Side-chain swaps in a minibinder against Rpo7

The target is the archaeal DNA-directed RNA polymerase subunit Rpo7: MYKKMRLADTVRIAPELLGEPVEQAVKIALREKLEGLVDKRMGAIVAVKDIIEVGEGHILAGDGGVYYDAIFDALTFMPELQEIIEGSVVEVVQFGVFVGIGPLDGLVHVSQLTDEFVTYDEKNSRLITKESGRSVTEGDHIRARIIAVSLNEREPRDSKIGLTMRQHALGKMDWIEEARKPKEETEEKGKSKKKKKEDLPKPEGE

The starting binder is: QERPVALIAEDEDGELLVLVLTAERVLELIENRKVELDEDGNIVRITFLGRTFRVPDGWSLEEFKRQARQ

Computed backbone of the complex, before any changes:
């Protein structure tokens, strides 16, 4: 979930930036220091936003830069267990699909994608469900639930977010839309298959 | 290289904020008598920008150093 959080930090302004207005230099330095960091208590720092207060500069012995204390707002993203997210597939591999969920990626393992057998189509870089013939490929939009969270503070890219699509109203957005349509408007399994035989196939019923 | 660690704190009005601190910065604040520790050595208050912030879930200095270096 995205949040606006108030942060307090101390930042060093290098001599090269001392010609800038202090607030702007502090904002630049905070962005360089903090954006992209992951912390277990606040999640990922997405953006440094408004500077609320900046203190007096102070100098540490042996350092040519100036240090400023600051209070500011930042946009953060904290993935939470059981949270419903929507994202785009960024990569498909044999064991599942990676989904971009804001500043982080999550994994839908094949066991969490469907209860059907899944085939990996290496030529087209997609996963195909055996019985229904549905597929997932890069760029697809999906809705999933977070079922595991492991943030890596040392290497944020190594954070692991587990996702599932194996519940009602979850999955590829196209599949969710199909299931939501009224029965008389869709090619429903029990009504359109065995029968070719009624007046059900109206010219516009599709 | 030392990474900053987040401490959840309360300002004087009870509003929540996050102190983003390195172990080096915490040691500096201790030397300047800007940090209060409890009987167990846990951080319980920090003065920052002339304001007092309560830290209800503070770590000991040893634990803070460990988190900052991992």
């Amino acid at each position: 979930m995205y949040k606006k959080m108030r942060l307090a930090d101390t930042v060093r302004i290098a001599p090269e930036l001392l010609g800038e207005p202090v607030e702007q230099a502090v904002k630049i330095a905070l962005r360089e220091k903090l954006e992209g960091l992951v912390d277990k208590r606040m999640g990922a720092i997405v953006a440094v936003k408004d500077i609320i207060e900046v203190g007096e500069g102070h100098i540490l012995a042996g350092d040519g830069g100036v240090y400023y204390d600051a209070i500011f707002d930042a946009l953060t993203f904290m993935p939470e267990l059981q949270e419903i997210i929507e994202g785009s597939v960024v990569e498909v591999v044999q064991f599942g699909v990676f989904v971009g969920i804001g500043p982080l990626d999550g994994l839908v393992h094949v066991s969490q994608l469907t209860d059907e057998f899944v085939t990996y189509d290496e030529k087209n870089s997609r996963l195909i469900t055996k019985e229904s013939g549905r597929s997932v490929t890069e760029g697809d939009h999906i809705r999933a639930r977070i079922i595991a969270v492991s943030l890596n503070e040392r290497e944020p890219r190594d954070s692991k977010i587990g996702l599932t699509m194996r519940q009602h109203a979850l999955g590829k957005m196209d599949w969710i839309e199909e299931a939501r349509k009224p029965k008389e408007e869709t090619e429903e399994k029990g009504k359109s298959k065995k029968k070719k035989k009624e007046d059900l196939p109206k010219p516009e019923g599709e | 290289q030392e990474r900053p660690v987040a401490l959840i704190a309360e300002d004087e009005d009870g509003e929540l904020l996050v102190l983003v601190l390195t172990a080096e910065r915490v040691l500096e604040l201790i030397e300047n008598r800007k940090v209060e520790l409890d009987e167990d050595g846990n951080i319980v208050r920090i003065t920052f920008l002339g304001r007092t912030f309560r830290v209800p879930d503070g770590w000991s200095l040893e634990e803070f150093k460990r988190q900052a270096r991992q």

Every structure and binding change described here is a computed prediction, not an experimental observation.

1. The first mutant is Arg69→Glu, in the binder's second helix, where arginine hydrogen-bonds to the backbone of target Arg154. Its predicted grip on the target neither tightens nor loosens. Glutamate only grazes Arg154, so the bond seems dispensable. The starting design remains the running best.

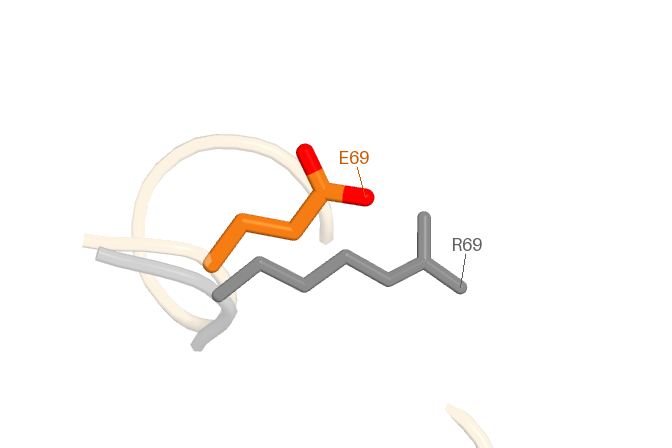
Arg69→Glu, with the old side chain gray and the new one orange; target residues, blue in these close-ups, are too distant to appear. In every panel, a dashed line is a polar contact in that particular model; the discussion ignores those that don't recur across predictions.

2. Binder Pro4, in a loop, lightly brushes target Leu37. When Pro4→Phe is applied, binding is predicted to weaken. The ring packs against Leu37, while binder Arg69 loses its apparently dispensable bond to target Arg154. These contacts do not explain the decline, though proline's rigidity may help shape the loop.

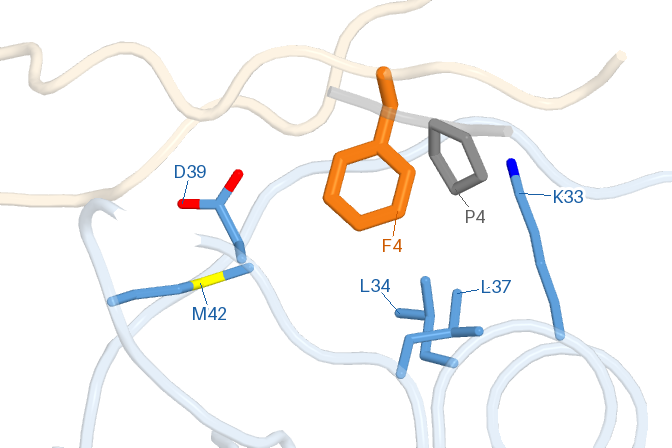
Pro4→Phe, with target Leu34, Leu37, Asp39 and Met42.

3. Leu49→Ala shortens a binder loop residue that rests against target Glu53, Asp69, Ala70 and Ile71. I'd call it a heavy loser for predicted binding. The model can no longer place the binder with confidence, so new contacts cannot be read. A methyl group is probably too small to cover this patch.

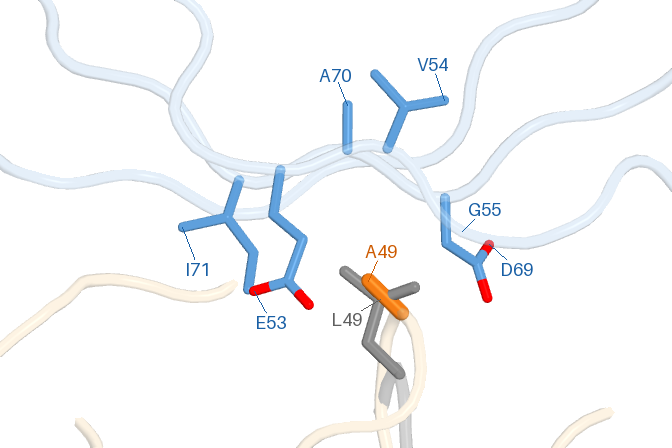
Leu49→Ala, with target Glu53, Asp69, Ala70 and Ile71.

4. Arg3→Asn alters a binder loop residue that lies against target Glu153 and forms a salt bridge with it. The mutant's modelled grip loosens. Asparagine merely skims target Arg154, and binder Arg69 again loses its bond there. The likely cost is the salt bridge, which a short, neutral side chain cannot make.

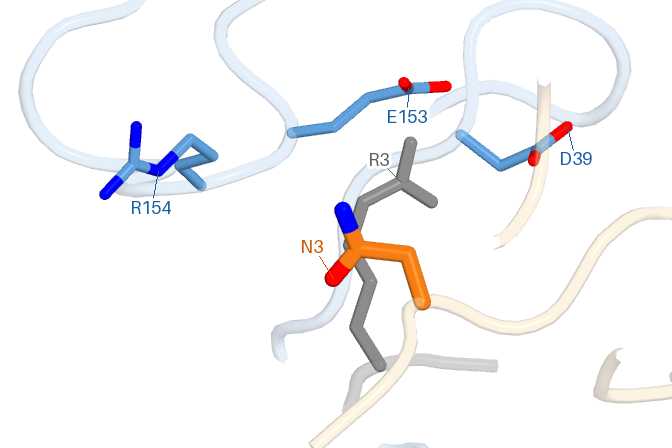
Arg3→Asn, with target Asp39, Glu153 and Arg154.

5. Arg51, on the binder's fifth strand, pairs with the charge of target Glu53 and leans on Ile71. With Arg51→Lys, binding should persist essentially unchanged in the model. Lysine keeps both interactions, presumably because it also carries a positive charge on a long hydrocarbon stem. Arginine stays.

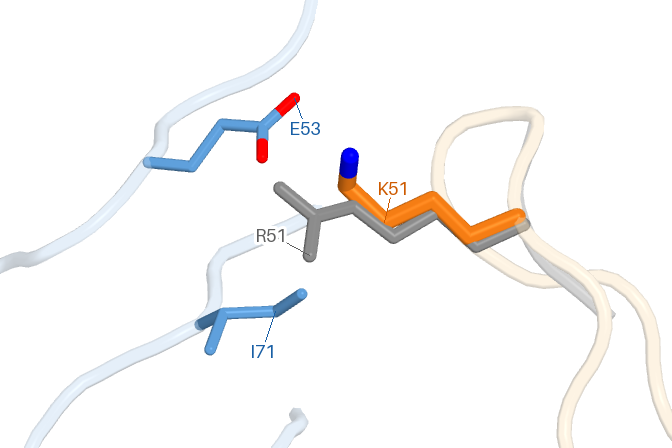
Arg51→Lys, with target Glu53 and Ile71.

6. Arg25→Glu reverses a charge in the binder's first helix, where arginine hydrogen-bonds to target Thr10 and forms a salt bridge with Asp69. I'd call this swap a loser for computed binding. Glutamate finds a new partner in target Lys33, but gives up both original interactions and sits near Asp9. Repulsion between the two acids probably adds to the loss.

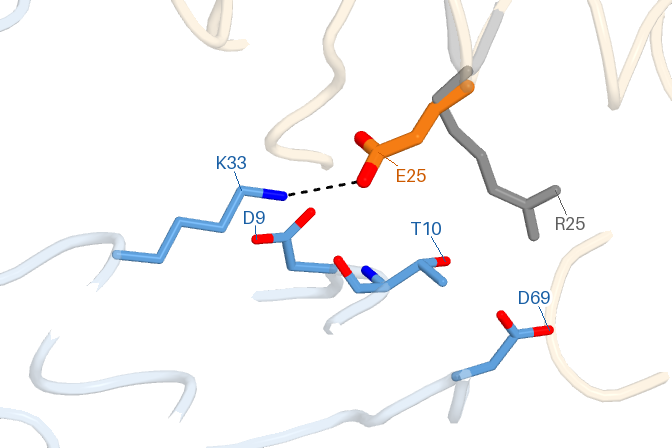
Arg25→Glu, with target Asp9, Thr10, Lys33 and Asp69.

7. Leu49→Trp puts a double ring where the binder's leucine meets target Glu53, Asp69, Ala70 and Ile71. The predicted grip loosens sharply, and no reliable bound arrangement emerges. Since alanine also fares badly, the site seems to require a particular size and shape.

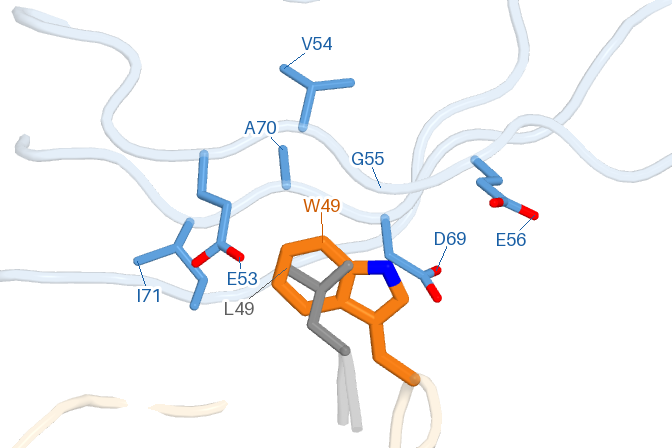
Leu49→Trp, with target Glu53, Gly55, Asp69, Ala70 and Ile71.

8. Val20, on the binder's second strand, makes backbone-to-backbone hydrogen bonds with target Ala8 and packs against Leu7 and Asp9. When Val20→Leu is applied, binding is expected to strengthen. Leucine keeps the backbone pairing and the Asp9 contact, and trades Leu7 for target Leu34 and Met42, while binder Ala6 leaves Met42. Its extra reach probably buries more hydrophobic surface. This mutant becomes the running best.

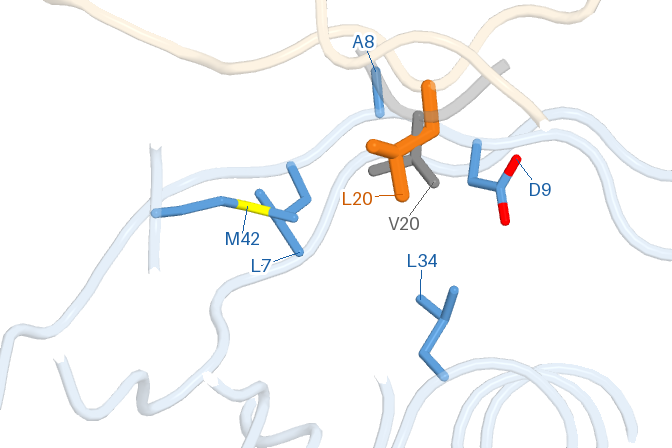
Val20→Leu, with target Leu7, Ala8, Asp9, Leu34 and Met42.

9. Arg25→His, made on the Leu20 design, replaces the binder's link to target Thr10 and Asp69. I'd call it a loser for modelled binding. Histidine scarcely reaches Thr10 and makes no salt bridge, although binder Phe48 gains contact with target Ala70. Together with the glutamate mutant, this suggests that the position needs both length and positive charge.

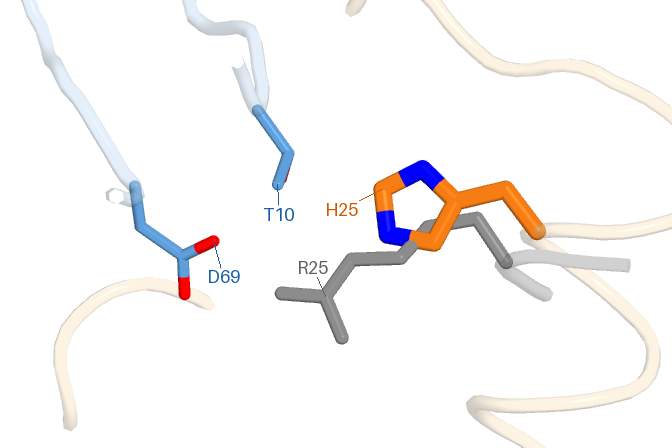
Arg25→His, with target Thr10 and Asp69.

10. Phe48→Ala removes a ring from the binder's fourth strand that lies across target Ala8, Asp9, Asp69 and Ile71. The computed grip loosens greatly. Alanine holds no lasting contact with the target, and neighboring Leu49 slips off target Glu53. The ring appears to be an anchor that also steadies the adjoining loop.

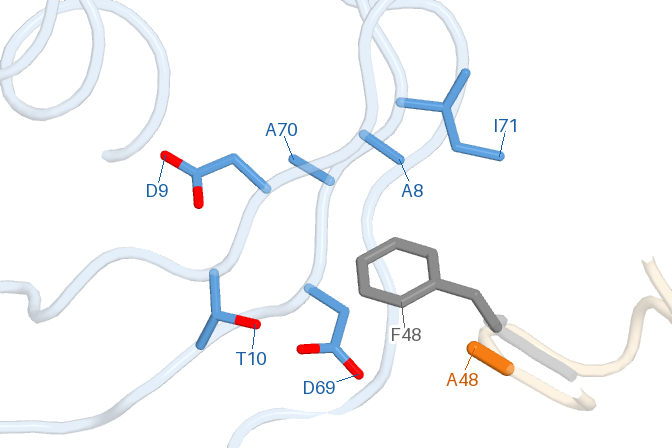
Phe48→Ala, with target Ala8, Asp9, Asp69 and Ile71.

11. Phe48→Trp enlarges the same binder ring over target Ala8, Asp9, Asp69 and Ile71. With this swap, predicted binding should strengthen. Tryptophan retains those contacts and hydrogen-bonds to the backbone of target Ala70. Binder Leu17 now packs against target Leu7, Ala8 and Ile71, while binder Arg51 draws back from Ile71. The broader ring and its NH donor, which phenylalanine lacks, plausibly account for the gain. The running best now carries Leu20 and Trp48.

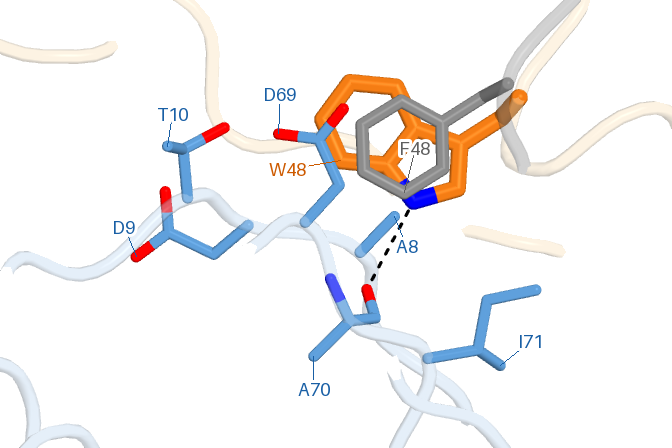
Phe48→Trp, with target Ala8, Asp9, Asp69, Ala70 and Ile71.

12. Arg51→Lys is tried in this new setting, where the binder's arginine only brushes target Glu53 and Ile71. I'd call it neutral for predicted binding. Lysine restores the salt bridge to Glu53 without evident benefit, perhaps because water competes for these charges. The running best is unchanged.

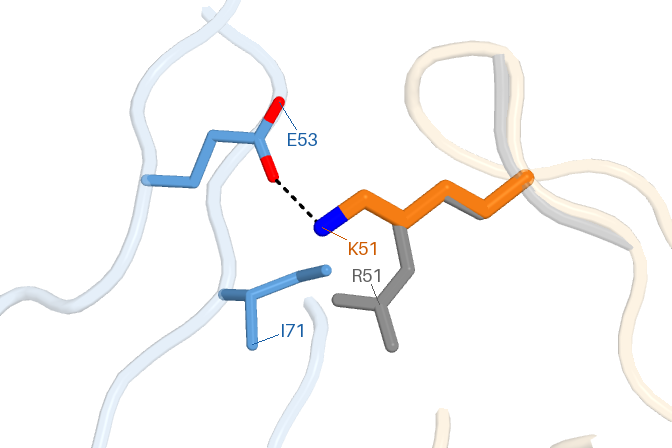
Arg51→Lys, with target Glu53 and Ile71.

13. Leu17→Val shortens a residue on the binder's second strand that touches target Arg6, Leu7, Ala8 and Ile71. The modelled grip loosens. Valine keeps only Arg6 and Leu7, and binder Trp48 loses its bond to target Ala70, although binder Arg51 returns to Ile71. Leucine's length may both cover the target strand and help seat the tryptophan.

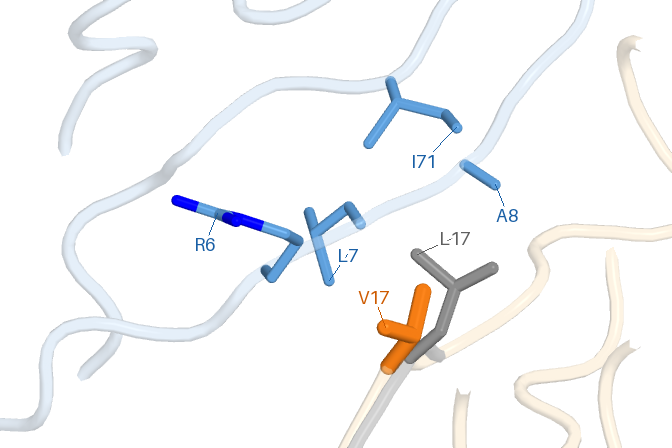
Leu17→Val, with target Arg6, Leu7, Ala8 and Ile71.

14. Next along the binder's second strand, Leu16 has only glancing contact with target Arg6. When Leu16→Glu is applied, binding is expected to stay about the same. Glutamate is equally remote and forms no salt bridge; opposite charges presumably offer little unless they can meet. Leucine is retained.

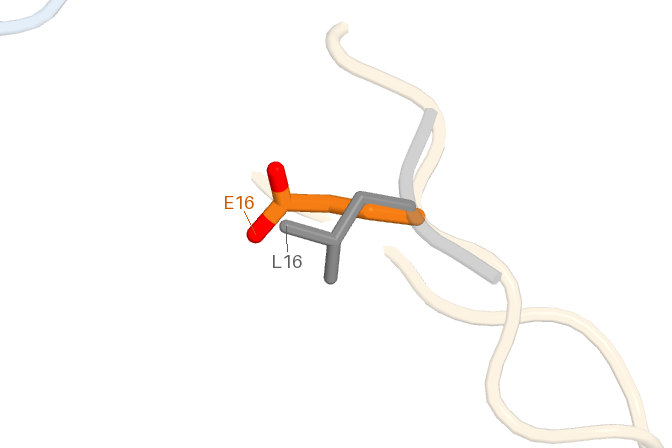
Leu16→Glu, with no target residue near enough to be drawn.

15. Ile8→Phe enlarges a residue on the binder's first strand that rests on target Arg41. I'd call it neutral for computed binding. The ring keeps Arg41 and adds target Met42, but binder Ala6 loses its backbone hydrogen bond to Arg41, binder Leu17 leaves target Ile71, and binder Leu20 leaves Met42. Gains and losses seem to cancel, and the swap is not kept.

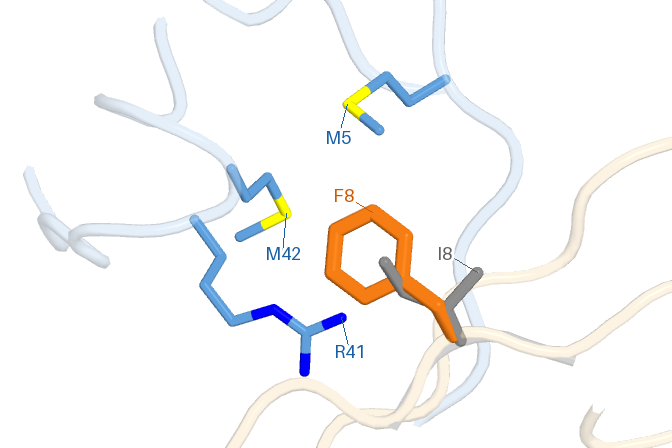
Ile8→Phe, with target Met5, Arg41 and Met42.

16. Leu49→Met offers an unbranched chain in place of the binder leucine on target Glu53, Asp69, Ala70 and Ile71. The predicted grip loosens. Methionine keeps these partners and adds target Val54. Elsewhere, binder Val18, Trp48 and Arg51 gain contacts with target Met42, Asp69 and Ile71, respectively, while binder Arg3 stops packing on target Glu153 and binder Leu17 leaves target Leu7 and Ala8. The contacts give no clear explanation, but leucine's compact, branched shape may fit better than any of the replacements.

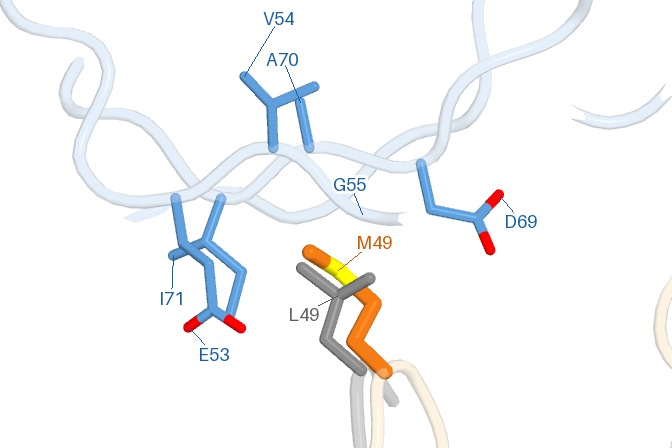
Leu49→Met, with target Glu53, Val54, Asp69, Ala70 and Ile71.

17. Leu19, on the binder's second strand, packs against target Ala8. With Leu19→Ile, modelled binding should persist much as before. Isoleucine makes the same contact, suggesting that either isomer can cover this small side chain. The running best stands.

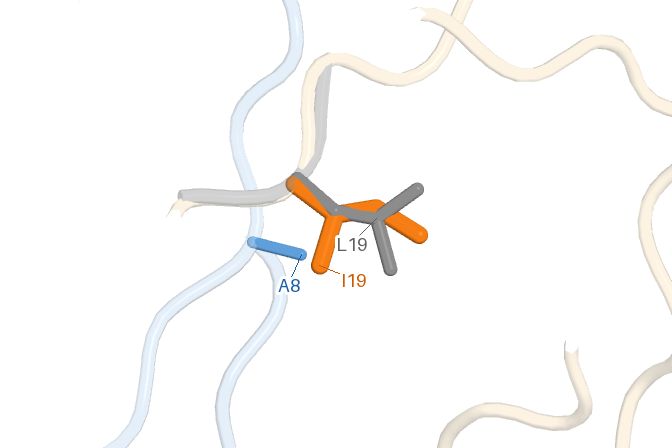
Leu19→Ile, with target Ala8.

The best design overall carries Val20→Leu and Phe48→Trp. It is predicted to bind far better than the starting design, and its interface is modelled with confidence. Its sequence is: QERPVALIAEDEDGELLVLLLTAERVLELIENRKVELDEDGNIVRITWLGRTFRVPDGWSLEEFKRQARQ

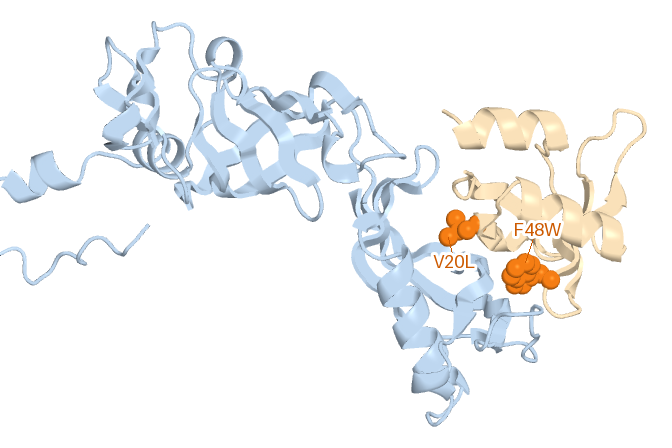
The final complex, with the target pale blue, the binder pale orange and the changed side chains, Leu20 and Trp48, as orange spheres.

For this target, the predictions favor a binder strand that pairs with the backbone of target Arg6 and Ala8, through binder Val18 and Leu20, with well-fitted hydrophobic side chains around it. Leucine at binder position 20 reaches target Leu34 and Met42, and leucine at 17 extends to target Ile71. Binder position 48 needs a large aromatic ring, preferably tryptophan, which can also bond to the backbone of target Ala70. Beside it, position 49 favors leucine over every alternative tried.

Around this core, the predictions favor long, positive side chains facing the target's acids: binder Arg25 at target Asp69, and binder Arg3 at target Glu153. Binder positions 8, 16, 19, 51 and 69 tolerate the swaps tried but gain nothing from them. The changes to avoid in the binder are shrinking 17, 48 or 49, crowding 49 with tryptophan, replacing Pro4 with phenylalanine, and removing the positive charge at 3 or 25, including placing an acid near target Asp9.